User: The target is a putative phosphoglycerate mutase from Armatimonas, possibly one domain of it.
Target sequence: MPKTLLLVRHGETDWNAQNRWQGQCDVPLNETGRAQARLLRDRLQRLWERGGLPRPERLVASDLSRAVETATLLETGLALQTDSRLRERGFGSWEGRTHAEVGYAPGSHERAADAESQESVWERVLDAIAPLERVALVVGHGGALRAILAAAAGHSVEGMRYFTLGNTSLSVVQLGEGDNRLVRVNDTAHLES
Starting binder, a minibinder of 87 residues: MDKDEKYDLKYKKLYEKVLPIAKKVLEEKGYEIDEKQFTINNGDENNPFFPVARLVDGIVFYDKKKKILIVVSKKGKETKIDISKYL

Folding the sequences together gives this model.
Amino acid sequence: MPKTLLLVRHGETDWNAQNRWQGQCDVPLNETGRAQARLLRDRLQRLWERGGLPRPERLVASDLSRAVETATLLETGLALQTDSRLRERGFGSWEGRTHAEVGYAPGSHERAADAESQESVWERVLDAIAPLERVALVVGHGGALRAILAAAAGHSVEGMRYFTLGNTSLSVVQLGEGDNRLVRVNDTAHLES
Amino acid sequence: MDKDEKYDLKYKKLYEKVLPIAKKVLEEKGYEIDEKQFTINNGDENNPFFPVARLVDGIVFYDKKKKILIVVSKKGKETKIDISKYL
């Protein structure tokens, strides 16, 4: 049986609002991010009640506080397990600096010389989810969760940059037995008015 | 219709319009589509890239803002196909 992963990007932080590279710096949610997480909580409950989304048996999050708090605010009733392999891509010397300060243009492949490689993110994130079975809820980061999406698309590490995930977006993938699928990508219905 | 249903309907209509165009154009260009792994997806106005097809050797996104298909091989080679005349 393929496993189903419900993938959630953490809520907004002040560094998101300021366009600063966060990487593995432990930046907390801001109040907008907490509100976003509560809206997602309500949407997940509606989807579970209608049978439109399977209920998870496991809740796993990156150990960075923005992911942990997002997971807690979803109020799933599941014990929270953390895994540092689910952390965001490390951005080294860019962490704490704005996109403008480092000259980043959207879509650029350039990163700080000491940034973690995409291959490293791919390997550690897929390793972290490999033991998950049946249905799991995974709360993580916009760059790191792309590894799971690209793998579910049957692609490679090269596919990661084509996925964009909004704060508290819901994505759903099925993995295993040669039948990987993207079921939902970057669903933010709970944020629309 | 509730908020969740309106959201799902919006993206269903988008895919119903784009998928047959994408399939036709990709086949005309000689791409081999793996339809058993074809998926449905949602997006938002700030994310213009919608996955629309899986190929034997890649994946295809629809860029809603530019009205193009972006074919990405497993090695990362991009090919862009303008589909605006079909929309």
């Amino acid at each position: 049986m393929p496993k189903t992963l419900l993938l959630v990007r953490h809520g907004e932080t002040d560094w998101n609002a300021q366009n600063r590279w966060q990487g593995q710096c432990d930046v907390p949610l801001n109040e907008t991010g907490r509100a976003q997480a509560r809206l997602l909580r309500d949407r997940l409950q509606r989807l579970w009640e209608r049978g439109g989304l399977p209920r998870p048996e496991r809740l796993v999050a990156s150990d960075l506080s923005r992911a942990v708090e997002t997971a807690t605010l979803l109020e799933t009733g599941l014990a929270l397990q953390t895994d540092s392999r689910l952390r965001e891509r490390g951005f080294g010397s860019w962490e704490g600096r704005t996109h403008a300060e480092v000259g980043y243009a959207p879509g650029s492949h350039e990163r700080a010389a000491d940034a973690e490689s995409q291959e490293s993110v791919w390997e550690r994130v897929l390793d972290a989810i490999a033991p998950l079975e049946r249905v799991a809820l995974v709360v993580g980061h916009g760059g790191a969760l792309r590894a799971i999406l690209a793998a579910a698309a049957g692609h490679s590490v090269e596919g990661m940059r084509y996925f964009t995930l909004g704060n508290t977006s819901l994505s759903v993938v099925q993995l295993g037995e040669g039948d990987n699928r993207l079921v939902r990508v970057n669903d933010t219905a709970h944020l629309e008015s | 219709m509730d908020k969740d249903e309106k959201y799902d309907l919006k993206y269903k209509k988008l895919y119903e319009k784009v998928l047959p165009i994408a399939k036709k154009v990709l086949e005309e260009k000689g791409y081999e589509i793996d339809e058993k792994q074809f998926t449905i997806n949602n997006g938002d106005e700030n994310n213009p890239f919608f996955p629309v097809a899986r190929l034997v050797d890649g994946i295809v996104f629809y860029d809603k803002k530019k009205k193009i298909l972006i074919v990405v091989s497993k090695k990362g080679k991009e090919t862009k196909i303008d589909i605006s005349k079909y929309l």
Every structure and every outcome discussed here is computed; nothing has been measured. The first variant carries Y7F on helix 1, with N41V and N47Q in a loop. How does it compare with the start?

Reply: Tyr7 packs on the target's Asp187, Thr188, Ala189 and Glu192, and its side chain hydrogen-bonds to the backbone of Thr188. Asn41 only grazes Arg184 and Val185, while Asn47 packs on Thr164. With all three edits, the variant is a better predicted binder and becomes the reference. Phe7 keeps Ala189 and Glu192 but gives up the hydrogen bond, Val41 still only grazes the target, and Gln47 gains a hydrogen bond to Asn186. That new bond may help, but the three edits can't be separated.

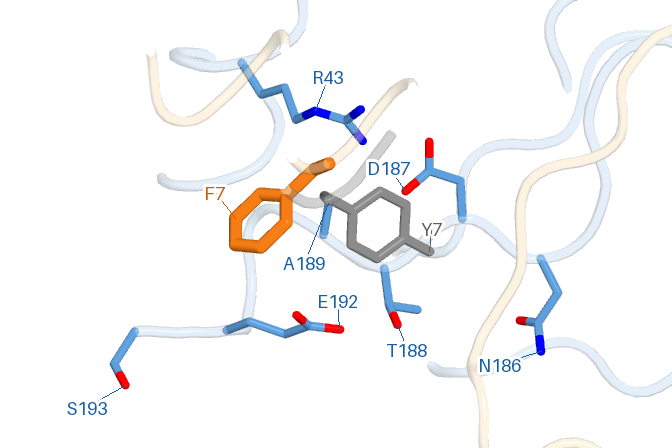
Y7F near the target's Asp187, Thr188, Ala189 and Glu192, with the old side chain gray, the new one orange and the target's residues blue. Here and below, any dashes link polar atoms that lie close in one sampled model; the description keeps to bonds found in a majority of the models.

User: What do F7S and K10E on helix 1 do, together with F38K in the loop?

Reply: Phe7 packs on the target's Ala189 and Glu192, Lys10 forms a salt bridge with Glu192, and Phe38 packs on Ala153 and Leu182. This variant is a poorer predicted binder, so the reference stands. Ser7 and Lys38 merely brush the target, and Glu10 has no steady contact. A likely factor is charge: Glu10 is negative, like the Glu192 that Lys10 had paired with.

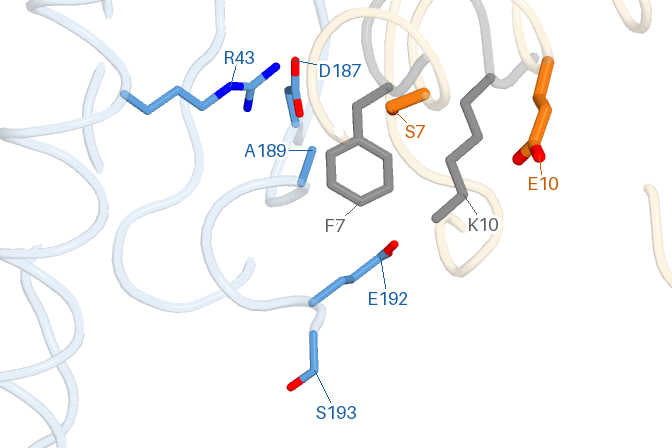
F7S and K10E near the target's Asp187, Ala189 and Glu192.

User: And K3F on helix 1, with N42Y and Q47N in the loop?

Reply: The side chain of Lys3 hydrogen-bonds to the backbone of the target's Glu192. Asn42 packs on Arg184 and Asp187 while its backbone pairs with Val185, and Gln47 hydrogen-bonds to Asn186. The modelled interface deteriorates badly, and none of the edits is kept. Phe3 just grazes Arg43, Tyr42 loses Asp187 but keeps its backbone bond, and Asn47 goes back to packing on Thr164. One probable cost is at position 3, where phenylalanine's side chain cannot make a hydrogen bond as lysine's does.

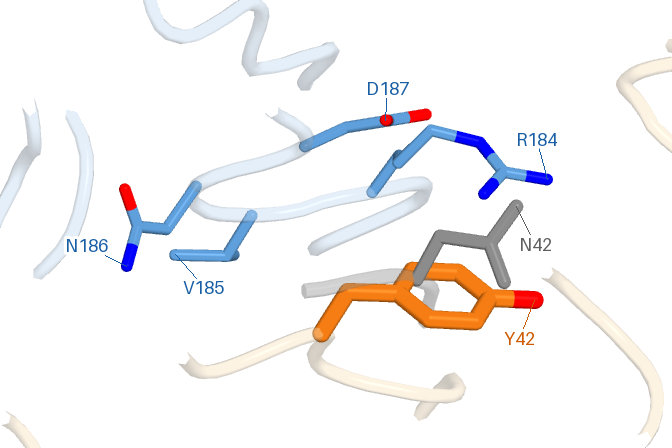
N42Y near the target's Arg184, Val185 and Asp187.

User: Suppose helix 1 takes E5F and F7I, and the loop takes Q37M.

Reply: Glu5 has no steady contact with the target, Phe7 packs on Ala189 and Glu192, and Gln37 grazes Arg181. The result is a far poorer predicted binder, and the reference is unchanged. Phe5 finds no partner either, Met37 touches as little as before, and Ile7 holds Ala189 but not Glu192. Asp4 also loses its salt bridge with Arg50. The smaller, non-aromatic Ile7 probably covers less of the target, though the edits are not isolated.

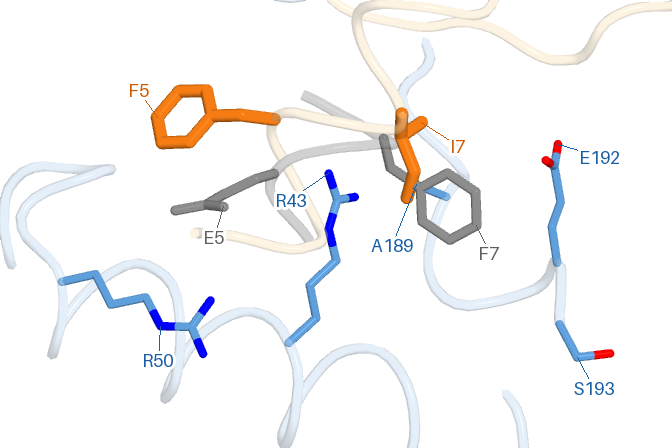
F7I and E5F near the target's Arg43, Arg50, Ala189 and Glu192.

User: How about I40A and P48R in the loop, plus S73Y on strand 3?

Reply: Ile40 grazes the target's Val183, Pro48 packs on Thr164, and Ser73 makes a backbone hydrogen bond to His155. Against the reference, which stays in place, this variant is much the poorer predicted binder. Ala40 still only grazes, Arg48 has no steady contact, and Tyr73 brushes His155 without the backbone bond. The bulk of tyrosine may disturb that pairing, but the share of each edit is unknown.

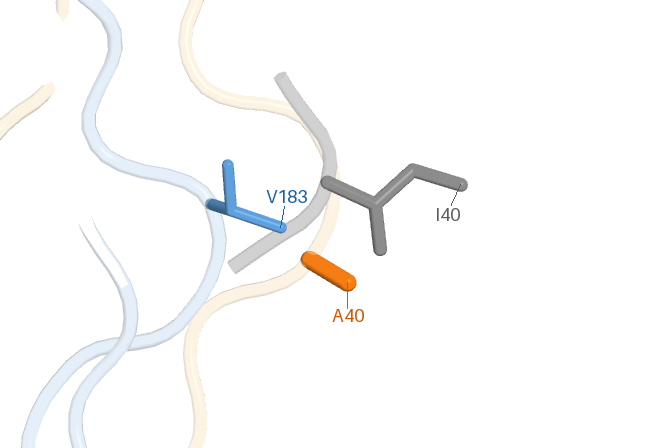
I40A near the target's Val183.

User: What follows from V41A and N42R in the loop and R54Q on strand 1?

Reply: Val41 grazes the target's Val183 and Arg184. Asn42 packs on Arg184 and Asp187, with its backbone paired to Val185. Arg54 packs on Ala153, and its side chain hydrogen-bonds to the backbone of Asn180. The modelled interface deteriorates sharply, so these edits are dropped. Ala41 remains a light contact, Arg42 loses both its packing and its backbone bond, and Gln54 bonds to the backbone of Ala153 instead. Arg42 carries the same charge as nearby Arg184, which plausibly counts against it.

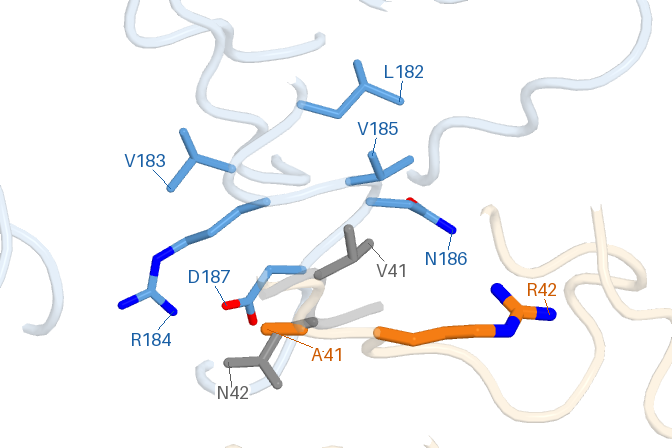
N42R and V41A near the target's Val183, Arg184, Val185 and Asp187.

User: Now a single edit, F49Y on strand 1.

Reply: Phe49 packs on the target's Tyr162. The variant ranks about level with the reference, which keeps Phe49. Tyr49 packs on Tyr162 as well, while a few contacts elsewhere come and go. Both side chains are aromatic and similar in size, which fits the lack of change.

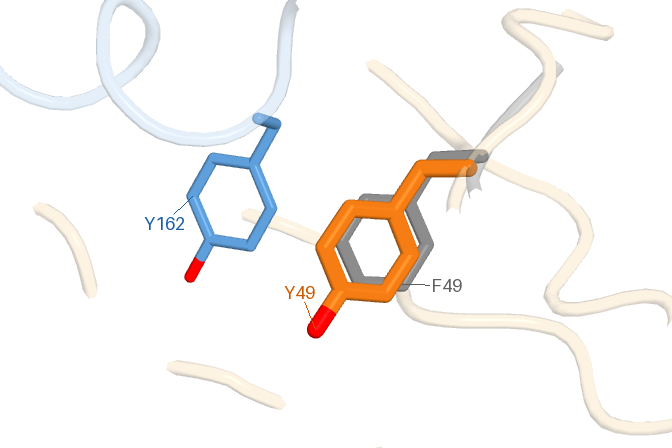
F49Y near the target's Tyr162.

User: Does combining N42S and Q47A in the loop with V72I on strand 3 change the picture?

Reply: Asn42 packs on the target's Arg184 and Asp187 and pairs its backbone with Val185; Gln47 hydrogen-bonds to Asn186. Val72 packs on Tyr162 and makes a backbone hydrogen bond to His155. This is a better predicted binder, and all three edits carry forward in a new reference. Ser42 keeps Arg184 and the backbone bond and adds a hydrogen bond to Asp187. Ala47 packs on Thr164, and Ile72 keeps its old contacts while reaching Glu158. The extra carbon of isoleucine may add useful surface, though no single edit can claim the gain.

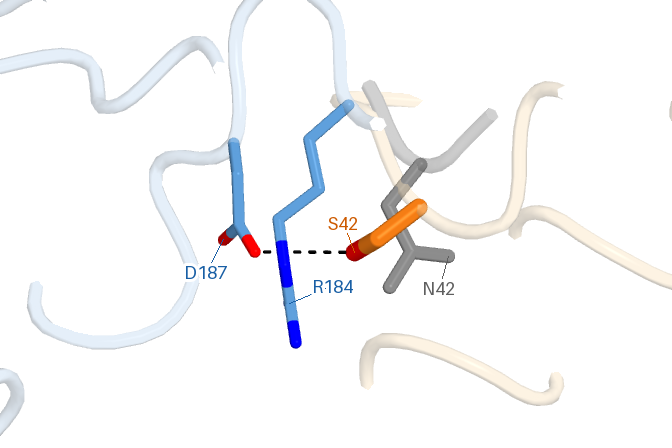
N42S near the target's Arg184 and Asp187.

User: Next, Q37R and D44E in the loop, with F61M on strand 2.

Reply: Gln37's side chain hydrogen-bonds to the backbone of the target's Gly178, Asp44 pairs backbone to backbone with Asn186, and Phe61 packs on Tyr162 and Phe163. The variant is a far poorer predicted binder, and the reference holds. Arg37 packs on Asp179, Glu44 loses the backbone bond, and Met61 keeps Tyr162 but not Phe163. Swapping an aromatic ring for a flexible chain beside two aromatic residues is a plausible part of the loss.

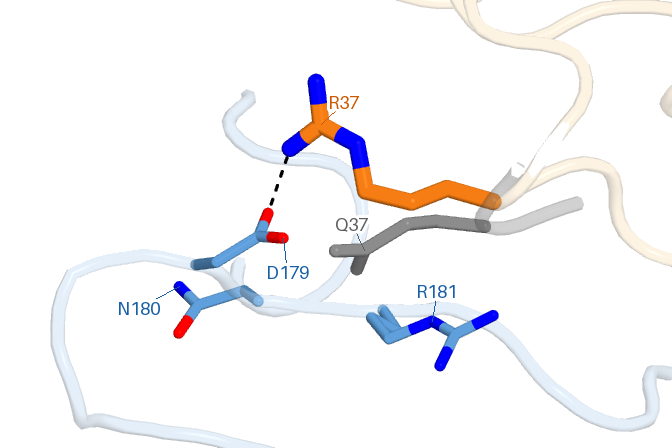
Q37R near the target's Asp179, Asn180 and Arg181, with the old binder laid onto the new pose.

User: What about K3E on helix 1, G43A in the loop and F49M on strand 1?

Reply: Lys3 packs on the target's Glu192 and hydrogen-bonds to its backbone, Gly43 lightly touches Val185, Asn186 and Asp187, and Phe49 packs on Tyr162. Together the edits make a much poorer predicted binder and are not kept. Glu3 has no steady contact, Ala43 still grazes Val185 and Asn186, and Met49 hardly meets Tyr162. Putting a negative Glu3 near the negative Glu192 is probably unfavorable.

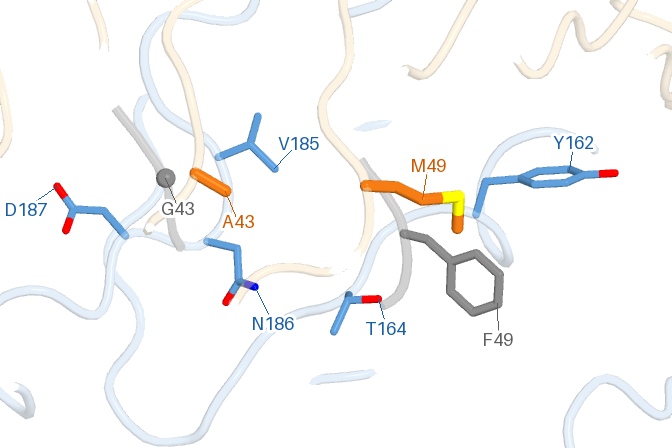
G43A and F49M near the target's Tyr162, Val185, Asn186 and Asp187.

User: Consider D4S on helix 1 with S42A and G43P in the loop.

Reply: Asp4 forms salt bridges with the target's Arg43, Arg46 and Arg50. Ser42 packs on Arg184, hydrogen-bonds to Asp187 and pairs its backbone with Val185, next to the lightly touching Gly43. The modelled interface deteriorates by a wide margin, leaving the reference as it was. Ser4 retains only a hydrogen bond to Arg43, Ala42 just grazes Asn186, and Pro43 makes light contacts. Serine has no charge to offer three arginines, a likely contributor among the three edits.

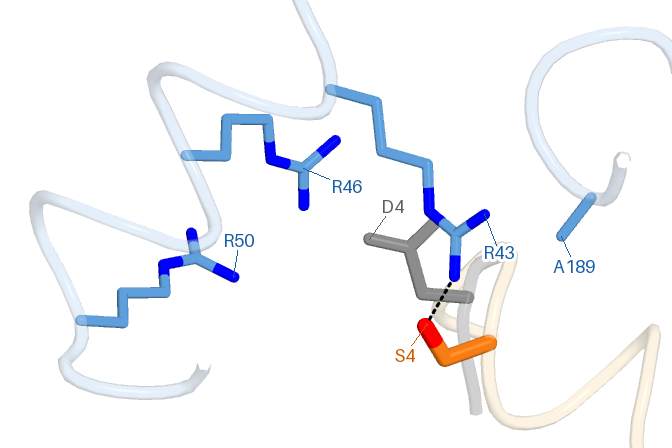
D4S near the target's Arg43, Arg46 and Arg50.

User: And S42K alone?

Reply: Ser42 has the contacts just described: Arg184, Asp187 and the backbone of Val185, all on the target. With lysine there, the variant is a poorer predicted binder, and Ser42 stays. Lys42 keeps the backbone bond but loses the packing on Arg184 and the hydrogen bond to Asp187. Its positive charge now lies close to that of Arg184, the probable reason for the drop.

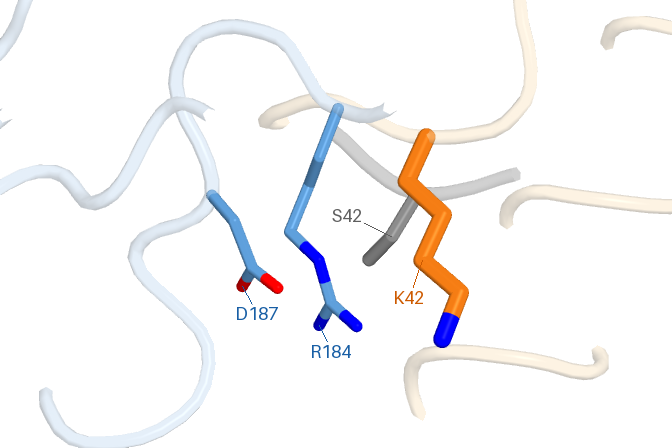
S42K near the target's Arg184 and Asp187.

User: Try I40L and D44Y in the loop, with I70V on strand 3.

Reply: Ile40 grazes the target's Leu182 and Val183, Asp44 makes its backbone pairing with Asn186, and Ile70 packs on Tyr162. The predictions rate this variant poorer than the reference, which remains. Leu40 now packs on Leu182, and Tyr44 packs on Asn186 but loses the backbone bond. Val70 has no steady contact, perhaps because its side chain is shorter. Whatever Leu40 adds does not make up for the rest.

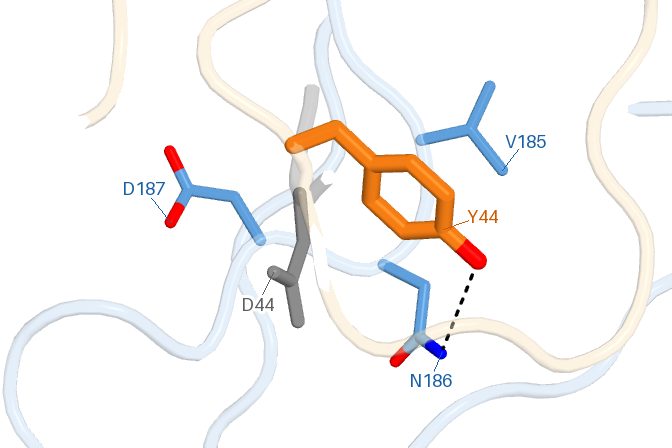
D44Y near the target's Val185, Asn186 and Asp187, with the old binder laid onto the new pose.

User: What if F7I on helix 1 is joined by F38H and K74V in the loops?

Reply: Phe7 in this reference packs on the target's Asp187, Thr188, Ala189 and Glu192, and Phe38 packs on Leu182. Lys74 packs on His155, its side chain hydrogen-bonds to the backbone of Gly154, and its own backbone pairs with Ser156. The variant is a far poorer predicted binder, and the reference stays. The modelled binder shifts on the target, Ile7 loses all steady contact, and His38 and Val74 only graze. Valine cannot replace lysine's side-chain hydrogen bond, which may be part of the problem.

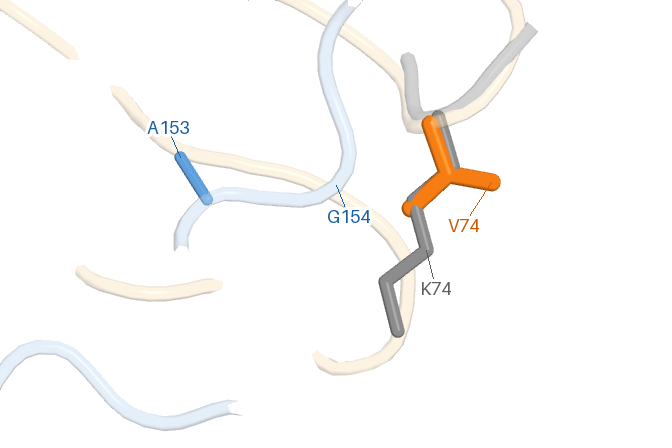
K74V near the target's Ala153 and Gly154, with the old binder laid onto the new pose.

User: G43A by itself?

Reply: Gly43 lightly touches the target's Val185, Asn186 and Asp187. On its own, this edit gives a poorer predicted binder, so glycine is retained. Ala43 grazes only Asn186, and neighboring Asp44 loses its backbone bond to that same residue. Even one added methyl group may be too much for this close stretch of loop.

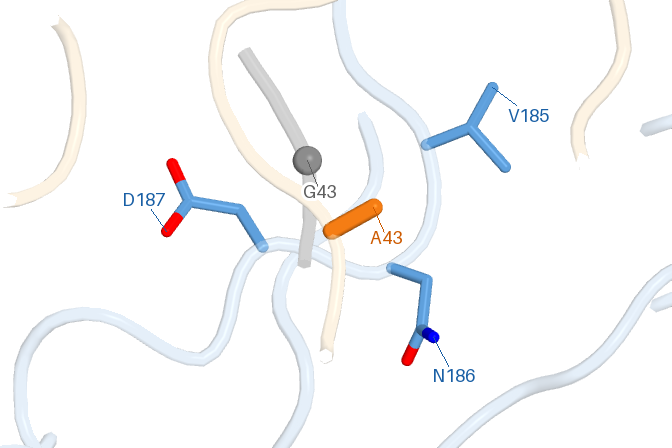
G43A near the target's Val185, Asn186 and Asp187.

User: How do P48D in the loop, R54F on strand 1 and K74L in the second loop fare together?

Reply: Pro48 packs on the target's Thr164. Arg54 packs on Ala153 and hydrogen-bonds to its backbone, and Lys74 has its bonds to Gly154 and Ser156 along with packing on His155. The modelled interface deteriorates greatly, and the reference is kept. The binder shifts again: Asp48 has no steady contact, Phe54 packs on Leu182, and Leu74 only grazes. Neither Phe54 nor Leu74 has a side chain able to replace the lost hydrogen bonds, a likely share of the cost.

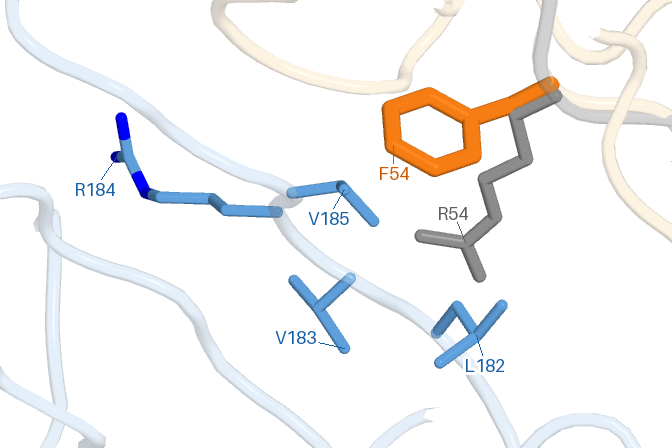
R54F near the target's Leu182, Val183, Arg184 and Val185, with the old binder laid onto the new pose.

User: And F7W on helix 1, alone?

Reply: Phe7 packs on the target's Asp187, Thr188, Ala189 and Glu192. The variant is a better predicted binder and becomes the reference. Trp7 keeps all four contacts and adds a hydrogen bond to Asp187. Nearby, Asp8 gains a salt bridge with Arg184, and Ser42 a hydrogen bond to it. Tryptophan is a larger aromatic that also carries a polar group, which suits a site where greasy and polar contacts meet.

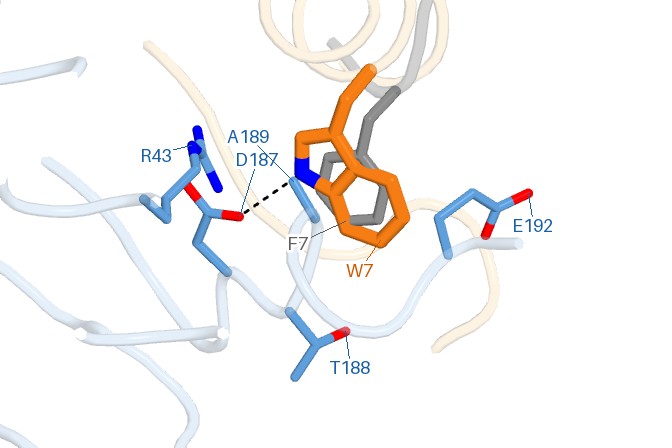
F7W near the target's Asp187, Thr188, Ala189 and Glu192.

User: Which design is best overall, then?

Reply: The variant with Trp7, which also carries Val41, Ser42, Ala47 and Ile72. It is a far better predicted binder than the start.
Final design: MDKDEKWDLKYKKLYEKVLPIAKKVLEEKGYEIDEKQFTIVSGDENAPFFPVARLVDGIVFYDKKKKILIVISKKGKETKIDISKYL

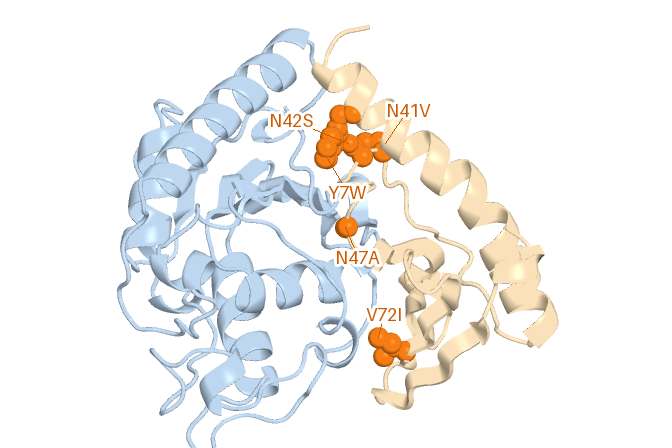
The whole final complex, target pale blue and binder pale orange, with the side chains that differ from the start as orange spheres.

User: So what does this target want from a binder?

Reply: The predictions favor a large aromatic at position 7, against Asp187 to Glu192. Tryptophan beats phenylalanine there in a clean comparison, while serine and isoleucine appear only in mixed variants that fare worse.

Around it, charge should complement the target: Asp4 faces Arg43 and Arg46, and Lys3 and Lys10 sit by Glu192. Reversing either lysine's charge coincides with a loss, though never in isolation.

In the loop, position 42 favors a small polar serine. Lysine alone is poorer there, and arginine, tyrosine and alanine all sit in losing combinations. Gly43 should stay glycine, since alanine alone costs something. Position 47 looks more tolerant, as both glutamine and alanine occur in improved variants.

On the strands, Phe49 and Phe61 meet the target's Tyr162, and tyrosine serves about equally well at 49. Ile70 and Ile72 add greasy contact with the same residue. Arg54 and Lys74 supply side-chain hydrogen bonds to the target's backbone, and the variants that replace them do much worse, always alongside other edits.

What to avoid, then, is positive charge beside Arg184, negative charge beside Glu192, extra bulk at Gly43, and greasy replacements for Arg54 or Lys74.